The starting design is a 93-residue helical minibinder, modelled against an HTH hxlR-type domain-containing protein.

Target sequence: MRIPEPFPVPAASELVTSMEEPCSIAAAVSIVGEKWTLLVLREAFSGVTRFDEFLRRTGCSSAILSSRLKALVTYGILRRVPYQEPGDRVRDAYRLTRAGVDLLPAIVALMQWGDRYLTPDGEGPMLLRDRESGTPIHVALVNALGEPVAPKNSMRERNPRYGRGENRAATAADTPPANG

Starting design: HISPQKLKIIERVANIIDPLYILQAAGASNEEIIEKLKEAARKNFPKLSDEQVDRLLEVILDLIAKNPGSPEIATLVADELLKKHKDIADKVN

Here is the predicted structure of the unmutated complex.
Amino acid sequence: MRIPEPFPVPAASELVTSMEEPCSIAAAVSIVGEKWTLLVLREAFSGVTRFDEFLRRTGCSSAILSSRLKALVTYGILRRVPYQEPGDRVRDAYRLTRAGVDLLPAIVALMQWGDRYLTPDGEGPMLLRDRESGTPIHVALVNALGEPVAPKNSMRERNPRYGRGENRAATAADTPPANG
Amino acid sequence: HISPQKLKIIERVANIIDPLYILQAAGASNEEIIEKLKEAARKNFPKLSDEQVDRLLEVILDLIAKNPGSPEIATLVADELLKKHKDIADKVN
């Protein structure tokens, strides 16, 4: 019995390599870098699966929510699971895929930053704790040994496979911009 | 016009697939994943024999591999069970 490896869905598989300037961050942001999309993902991580619950919890319009859920399904972050309440038509629930679950650290990183810099005392409204130790969880850089890495000790280098260029712009991959 | 049996199979299959994705994201070993999938299969299809559990998981994993990122994977599994594995499909209770 073989566990399948998580590979990109066909709609997403060439998104980075098809860009004039290949950038994984820009590709990811094109899918999830929108306010309502991020709030939908926040609710999905809280266990929300149904349209009406997403609508109520995010506060966005029905048209926006429909558009965002459709995009998340198209790019393989959510999947549809049909259900039917008695006396009602068949509807779709939306459940996370492996790719969707793998976005949790990014959502937690946004929450950490918001807690630290957008509150008067560094404490946000939601607490995330390790079940075993009872202590707070945070997102950090770790190396292949699982050890924390300070940001100043990280090094970027161009991936040479992008320099070989059959299906992408030569040397177009750049260091992600250092923005504020 | 989706039969009640098919809807129930879809829900139960989705409940088996959820822990697969969670455990893969957590970096669980293949052995741990298989063990947890068998546990989820027995919970969602409690009337299955051990051979039927193994065959259900083979169908699920094969269809996931053949349809990477399919947005309707639980429905594809339900269709396959109803078409080729009615002994399993009929035990969805």

The binder's first helix lies across a target surface made of strand residues R79 to Y83 and R95 and nearby helical residues R98 and V101. Its second and third helices gather around the target's N-terminal M1, I3 and P4, while a binder loop meets the strand edge at target R80. All structures and binding effects here are computed estimates, and only experiments could confirm them.

## Variant 1: P71L

P71L is predicted to weaken binding substantially. In its binder loop, proline touches target V73 and makes a backbone hydrogen bond with target R80. Leucine reaches target V73, G76 and R79 but loses that bond, and binder I17 and Y21 lose contact with R79. Proline's rigid ring may hold the loop in a shape that suits this edge.

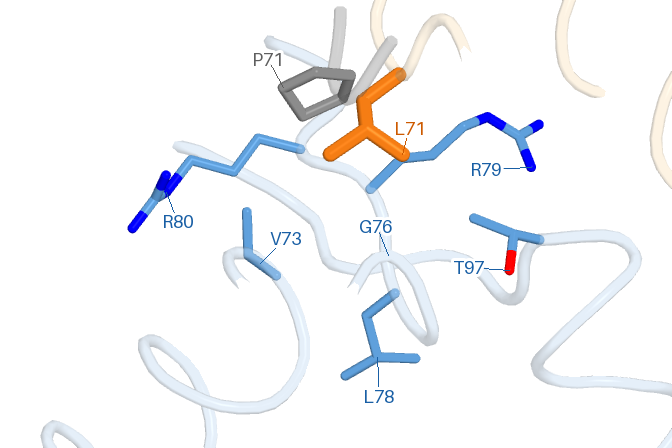
P71L near target V73, R79 and R80, with the old side chain in gray, the new one in orange and target residues in blue. Only one of the repeated predictions is pictured each time, with dashes for its possible hydrogen bonds; the text goes by what most predictions agree on, which may be fewer bonds.

## Variant 2: Y21W

Y21W ranks far worse than the parent sequence. The tyrosine, on the binder's first helix, rests against target R79, T97 and R98. With tryptophan the model cannot place the binder reliably, so the new contacts are unknown. The larger ring system may not fit the space that tyrosine fills.

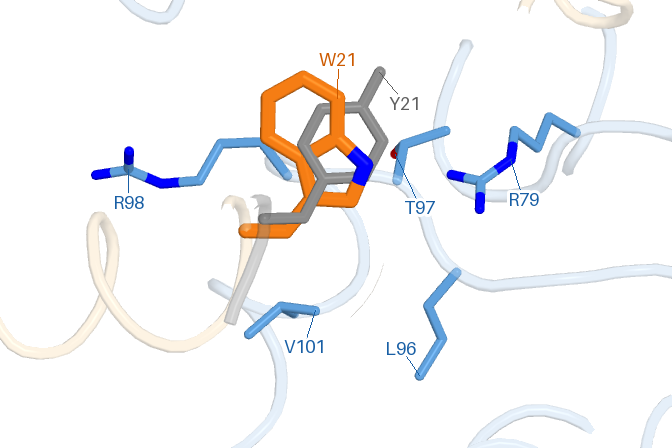
Y21W beside target R79, T97 and R98.

## Variant 3: L48A

L48A is expected to help, and it joins the parent sequence. Neither leucine nor alanine at this binder loop position makes a consistent contact with the target. The interface therefore doesn't explain the gain, which might arise within the binder's own fold.

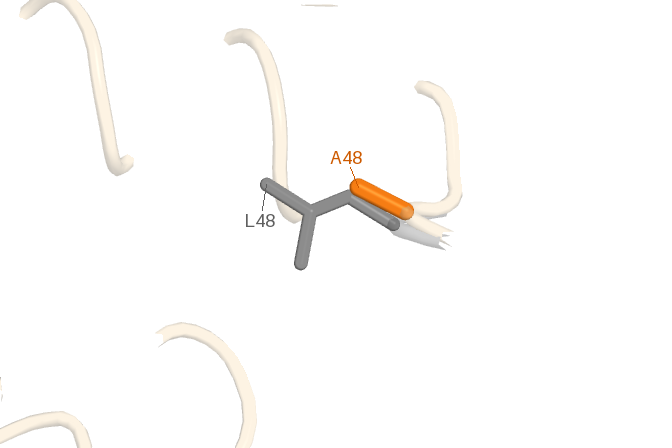
L48A, with no target residue near enough to be drawn.

## Variant 4: L7N

Predicted binding is weaker with L7N. Leucine, early in the binder's first helix, lies against target P82, Y83 and Q84. Asparagine replaces those contacts with a hydrogen bond to the Q84 backbone, and binder I2 picks up contacts nearby. A small polar group seems a poor trade for nonpolar contact with the proline and tyrosine rings.

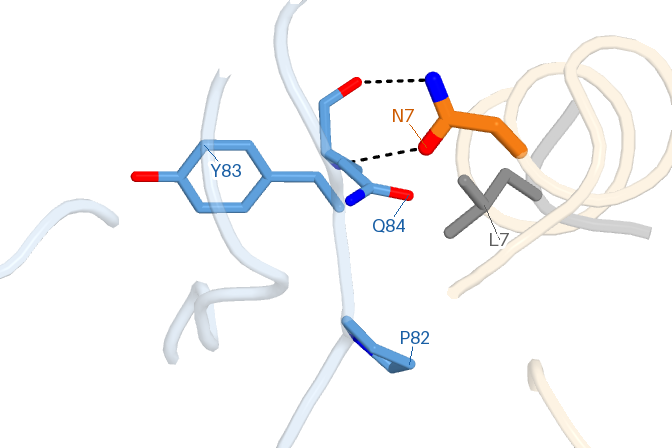
L7N next to target P82, Y83 and Q84.

## Variant 5: A25S

A25S is predicted to strengthen binding. Alanine on the binder's first helix touches target V101, and serine keeps that contact while adding a hydrogen bond to target D102. A hydroxyl is a compact partner for a carboxylate, which plausibly explains the gain even though a salt bridge between binder E72 and target R80 disappears. The parent sequence now carries L48A and A25S.

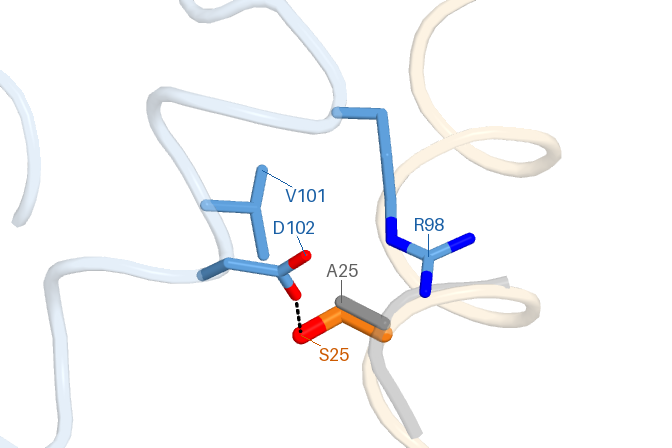
A25S with target R98, V101 and D102.

## Variant 6: P71Q

P71Q ranks worse than the parent sequence. Glutamine preserves the binder loop's contact with target V73 and its backbone bond to target R80, and adds a hydrogen bond to the V73 backbone. As with leucine, though, binder I17 loses touch with target R79. The extra bond apparently cannot make up for the shape that proline gives the loop.

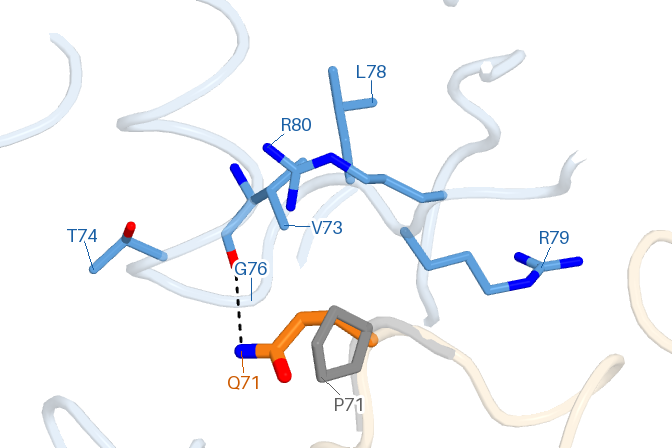
P71Q close to target V73, R79 and R80.

## Variant 7: L37R

The L37R variant is much less likely to bind, by the model. Leucine sits in the binder's second helix and has no regular contact with the target, yet arginine leaves the complex without a dependable arrangement. One possibility is that leucine supports the binder's hydrophobic core, where a long, charged side chain would be disruptive.

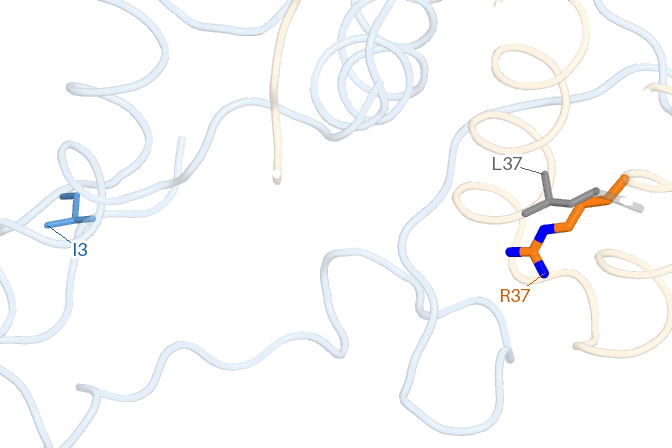
L37R in the vicinity of target I3.

## Variant 8: D54V

D54V leaves predicted binding about the same, so the parent sequence stands. Aspartate on the binder's third helix only grazes target M1, and valine does likewise. Swapping a charge for a nonpolar group seems to matter little at the rim of the interface.

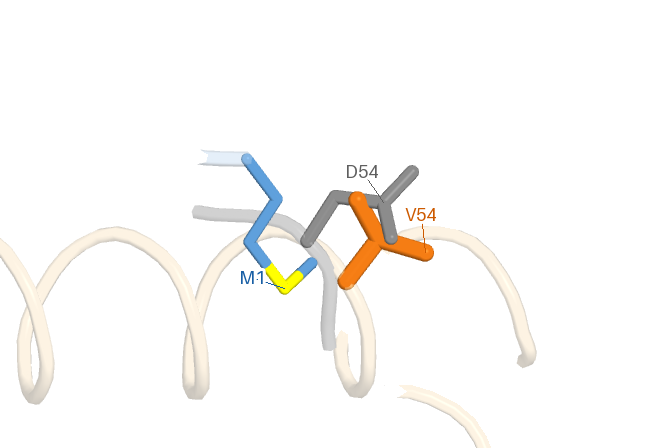
D54V near target M1.

## Variant 9: D54S

D54S ranks about level with the parent sequence and is not kept. Serine, like aspartate, makes only a glancing contact with target M1. Acidic, nonpolar and small polar side chains all fare similarly here, suggesting that this binder position contributes little to recognition.

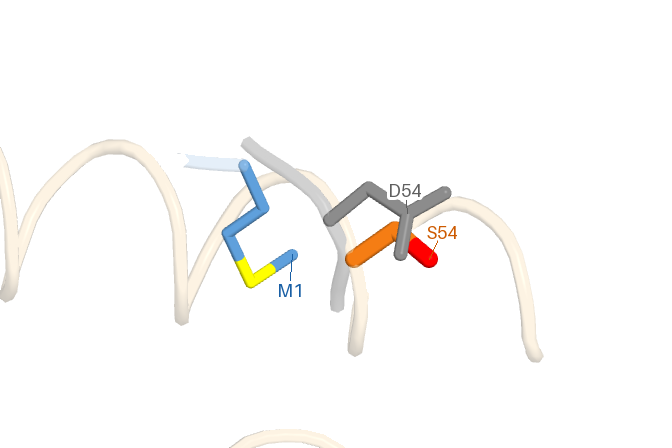
D54S alongside target M1.

## Variant 10: L7Y

L7Y is expected to hurt considerably. In the current parent sequence, binder L7 contacts target P82 and Y83. Tyrosine keeps both and extends to target Q84 and V90, while binder E58 gains a hydrogen bond to the target's M1 backbone. These additions don't explain the drop. Taken with the asparagine result, it suggests that leucine's size and nonpolar character suit the site.

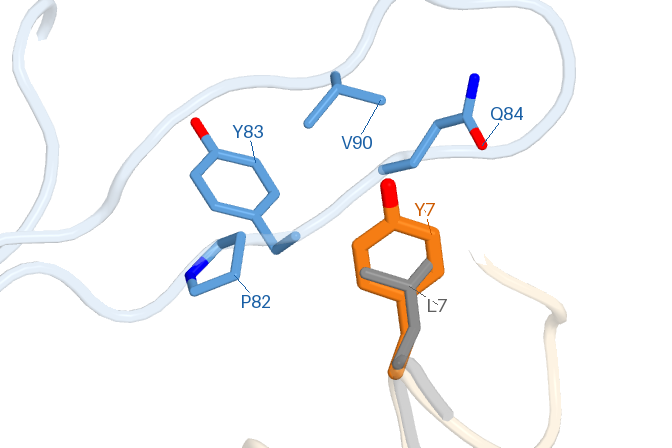
L7Y among target P82, Y83, Q84 and V90.

## Variant 11: Y21P

With Y21P, predicted binding is far weaker. The ring that lay against target R79, T97 and R98 is gone, and no trustworthy binding geometry emerges. Proline also lacks the backbone amide hydrogen that a helix relies on, so it may distort the binder's first helix. Both replacements at this position point to a close fit for tyrosine.

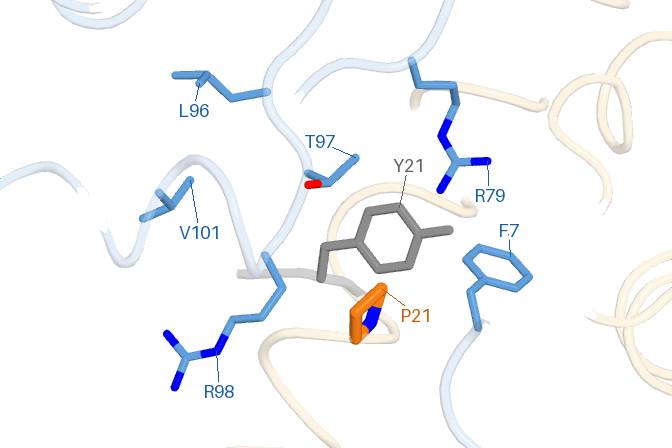
Y21P facing target R79, T97 and R98.

## Variant 12: L61R

L61R ranks well below the parent sequence. Leucine on the binder's third helix nestles against target M1, I3 and P4, all nonpolar. Arginine keeps I3 and P4 but trades M1 for target R2, bringing like charges near each other. Contacts around it also shift, with binder Q24 and N30 losing I3 and binder L20 gaining it. The charge probably unsettles a hydrophobic seat for the target's N-terminus.

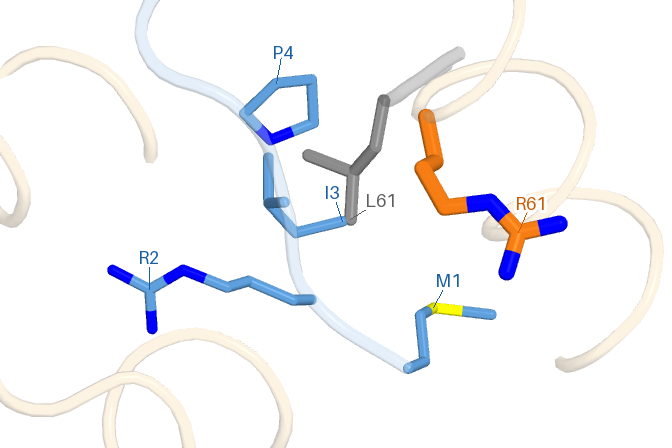
L61R with target M1, R2, I3 and P4.

## Variant 13: P71N

P71N is predicted to weaken binding. Asparagine retains the binder loop's contact with target V73 and the backbone bond to target R80, and also touches target R79. Since leucine, glutamine and asparagine all fall short, proline's constraint on the backbone is a reasonable explanation. Only leucine loses the R80 bond, which may account for its larger penalty.

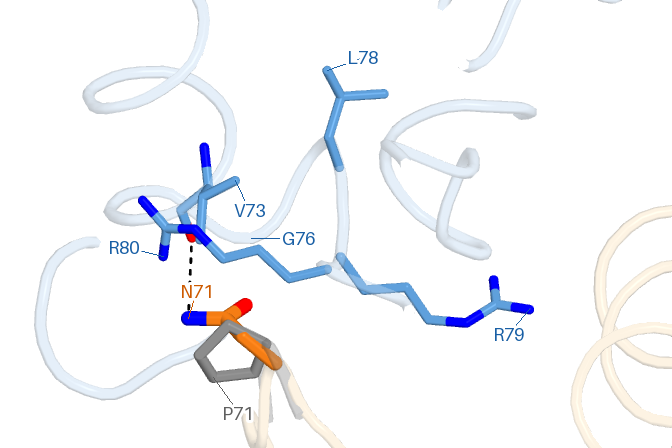
P71N beside target V73, R79 and R80.

## Variant 14: I17L

The I17L variant is less likely to bind, by the model. Both side chains reach from the binder's first helix to target R79, and the variant adds a hydrogen bond from the backbone of binder A14 to R79. The contacts offer no clear reason for the decline, although isoleucine's branching close to the backbone may give a better fit.

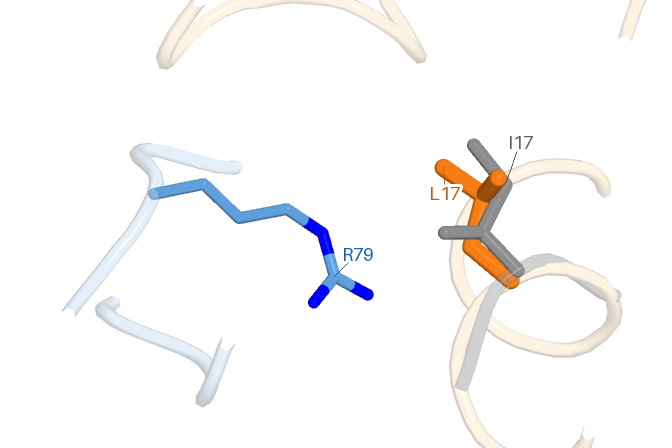
I17L next to target R79.

## Variant 15: A14S

A14S makes little difference to predicted binding, and the parent sequence keeps alanine. At this position on the binder's first helix, both residues touch target V81 and R95. Binder Y21 loses its contact with target R79 at no evident cost. Serine is probably tolerated because it is nearly as small as alanine.

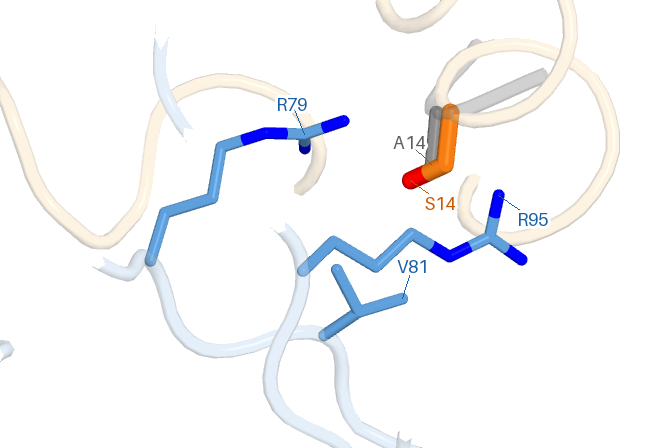
A14S near target R79, V81 and R95.

## Variant 16: A14H

A14H is expected to hurt a great deal. Alanine tucks against target V81 and R95, whereas with histidine the model finds no convincing way to dock the binder. Set beside the serine result, this suggests a size limit: the helix seems to pass too close to the target's strands to admit a ring.

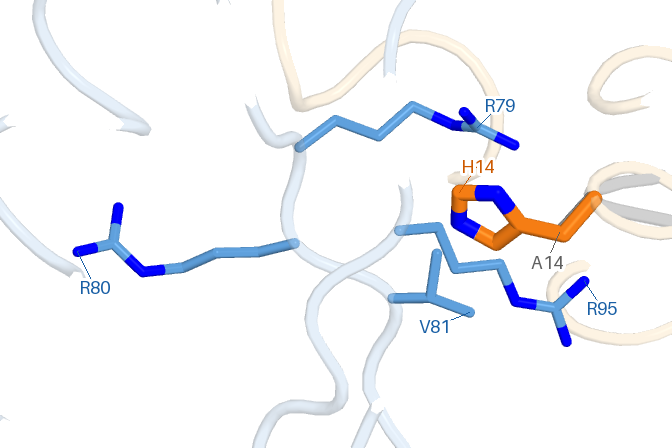
A14H laid onto the earlier design's pose, with target R79, R80, V81 and R95.

## Variant 17: Q24W

Predicted binding is much weaker with Q24W. Glutamine on the binder's first helix contacts target I3 and R98 and forms a hydrogen bond with the backbone of target P4. Tryptophan touches all three but gives up the bond. That loss, perhaps combined with crowding from the bulky ring, could leave the target's N-terminal segment less well held.

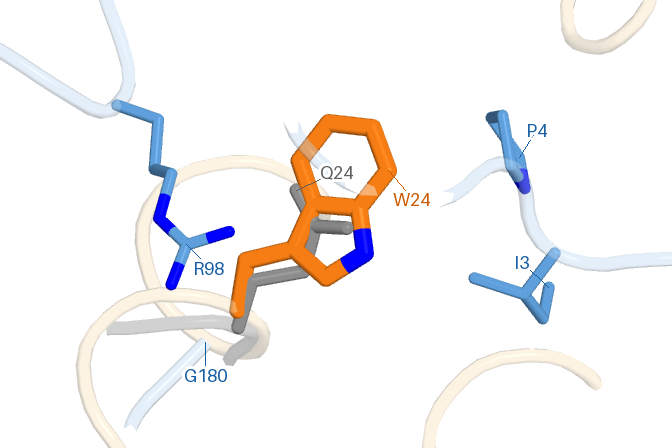
Q24W amid target I3, P4 and R98.

## Variant 18: A74E

A74E ranks better and is carried forward. Alanine in the binder's fourth helix has no lasting contact with the target. Glutamate is long enough to lie against target R79 and form a salt bridge with it, giving that arginine an acidic partner alongside binder D18. This charge pairing likely outweighs the loss of contact between binder P71 and target V73.

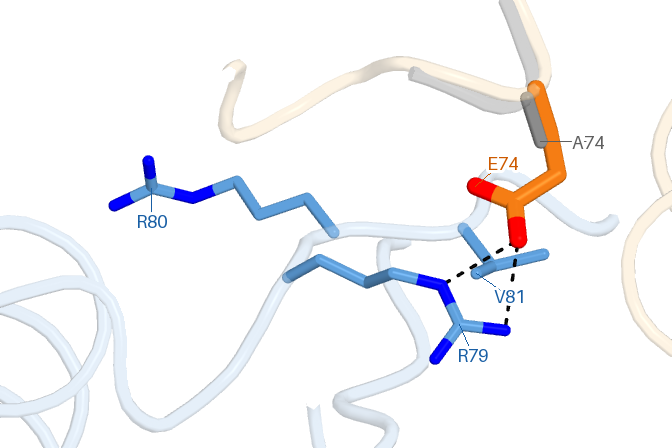
A74E with target R79, R80 and V81.

## What this target wants from a binder

The best design combines A25S, L48A and A74E. It ranks far better than the starting design, and its interface is predicted with confidence.

Final design: HISPQKLKIIERVANIIDPLYILQSAGASNEEIIEKLKEAARKNFPKASDEQVDRLLEVILDLIAKNPGSPEIETLVADELLKKHKDIADKVN

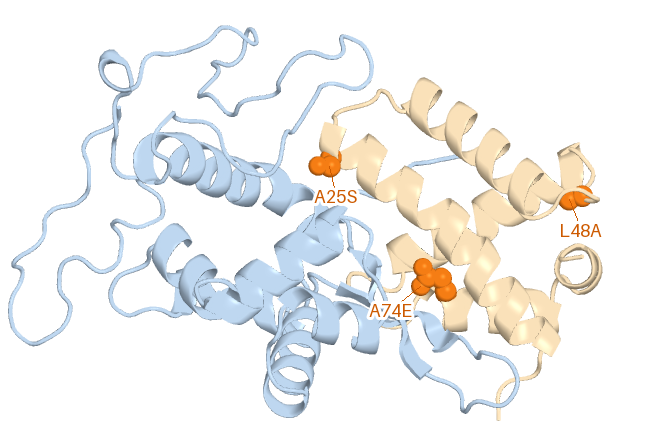
The final complex, with the target in pale blue, the binder in pale orange and the side chains that differ from the start as orange spheres.

The predictions favor a binder whose first helix fits closely to the target's surface. That means leucine at binder position 7 against target P82 and Y83, a small alanine or serine at 14 against V81 and R95, isoleucine over leucine at 17, and tyrosine at 21 against R79, T97 and R98.

They also favor well-placed polar partners. Binder E74 pairs with target R79, binder S25 bonds to target D102, and binder Q24 bonds to the target's P4 backbone. Binder D18 bridges target R79 and R95, and binder N15 bonds to R95, though neither binder residue was varied.

The target's M1, I3 and P4 appear to want a nonpolar seat, supplied by binder L61 with I33, I34, L57 and I64. Proline is preferred at binder position 71, where the loop bonds to the target's R80 backbone. Away from direct contact, the model prefers alanine to leucine at binder position 48, and it is indifferent among the residues tried at 54.

The changes to avoid in the binder are larger rings at 7, 14, 21 and 24, asparagine at 7, proline at 21, and arginine at 37 or 61. Extra contacts alone are a poor guide, since several variants gain them and still rank worse. At the interface, the predicted gains come from giving a charged target residue a complementary partner where the binder had only an alanine.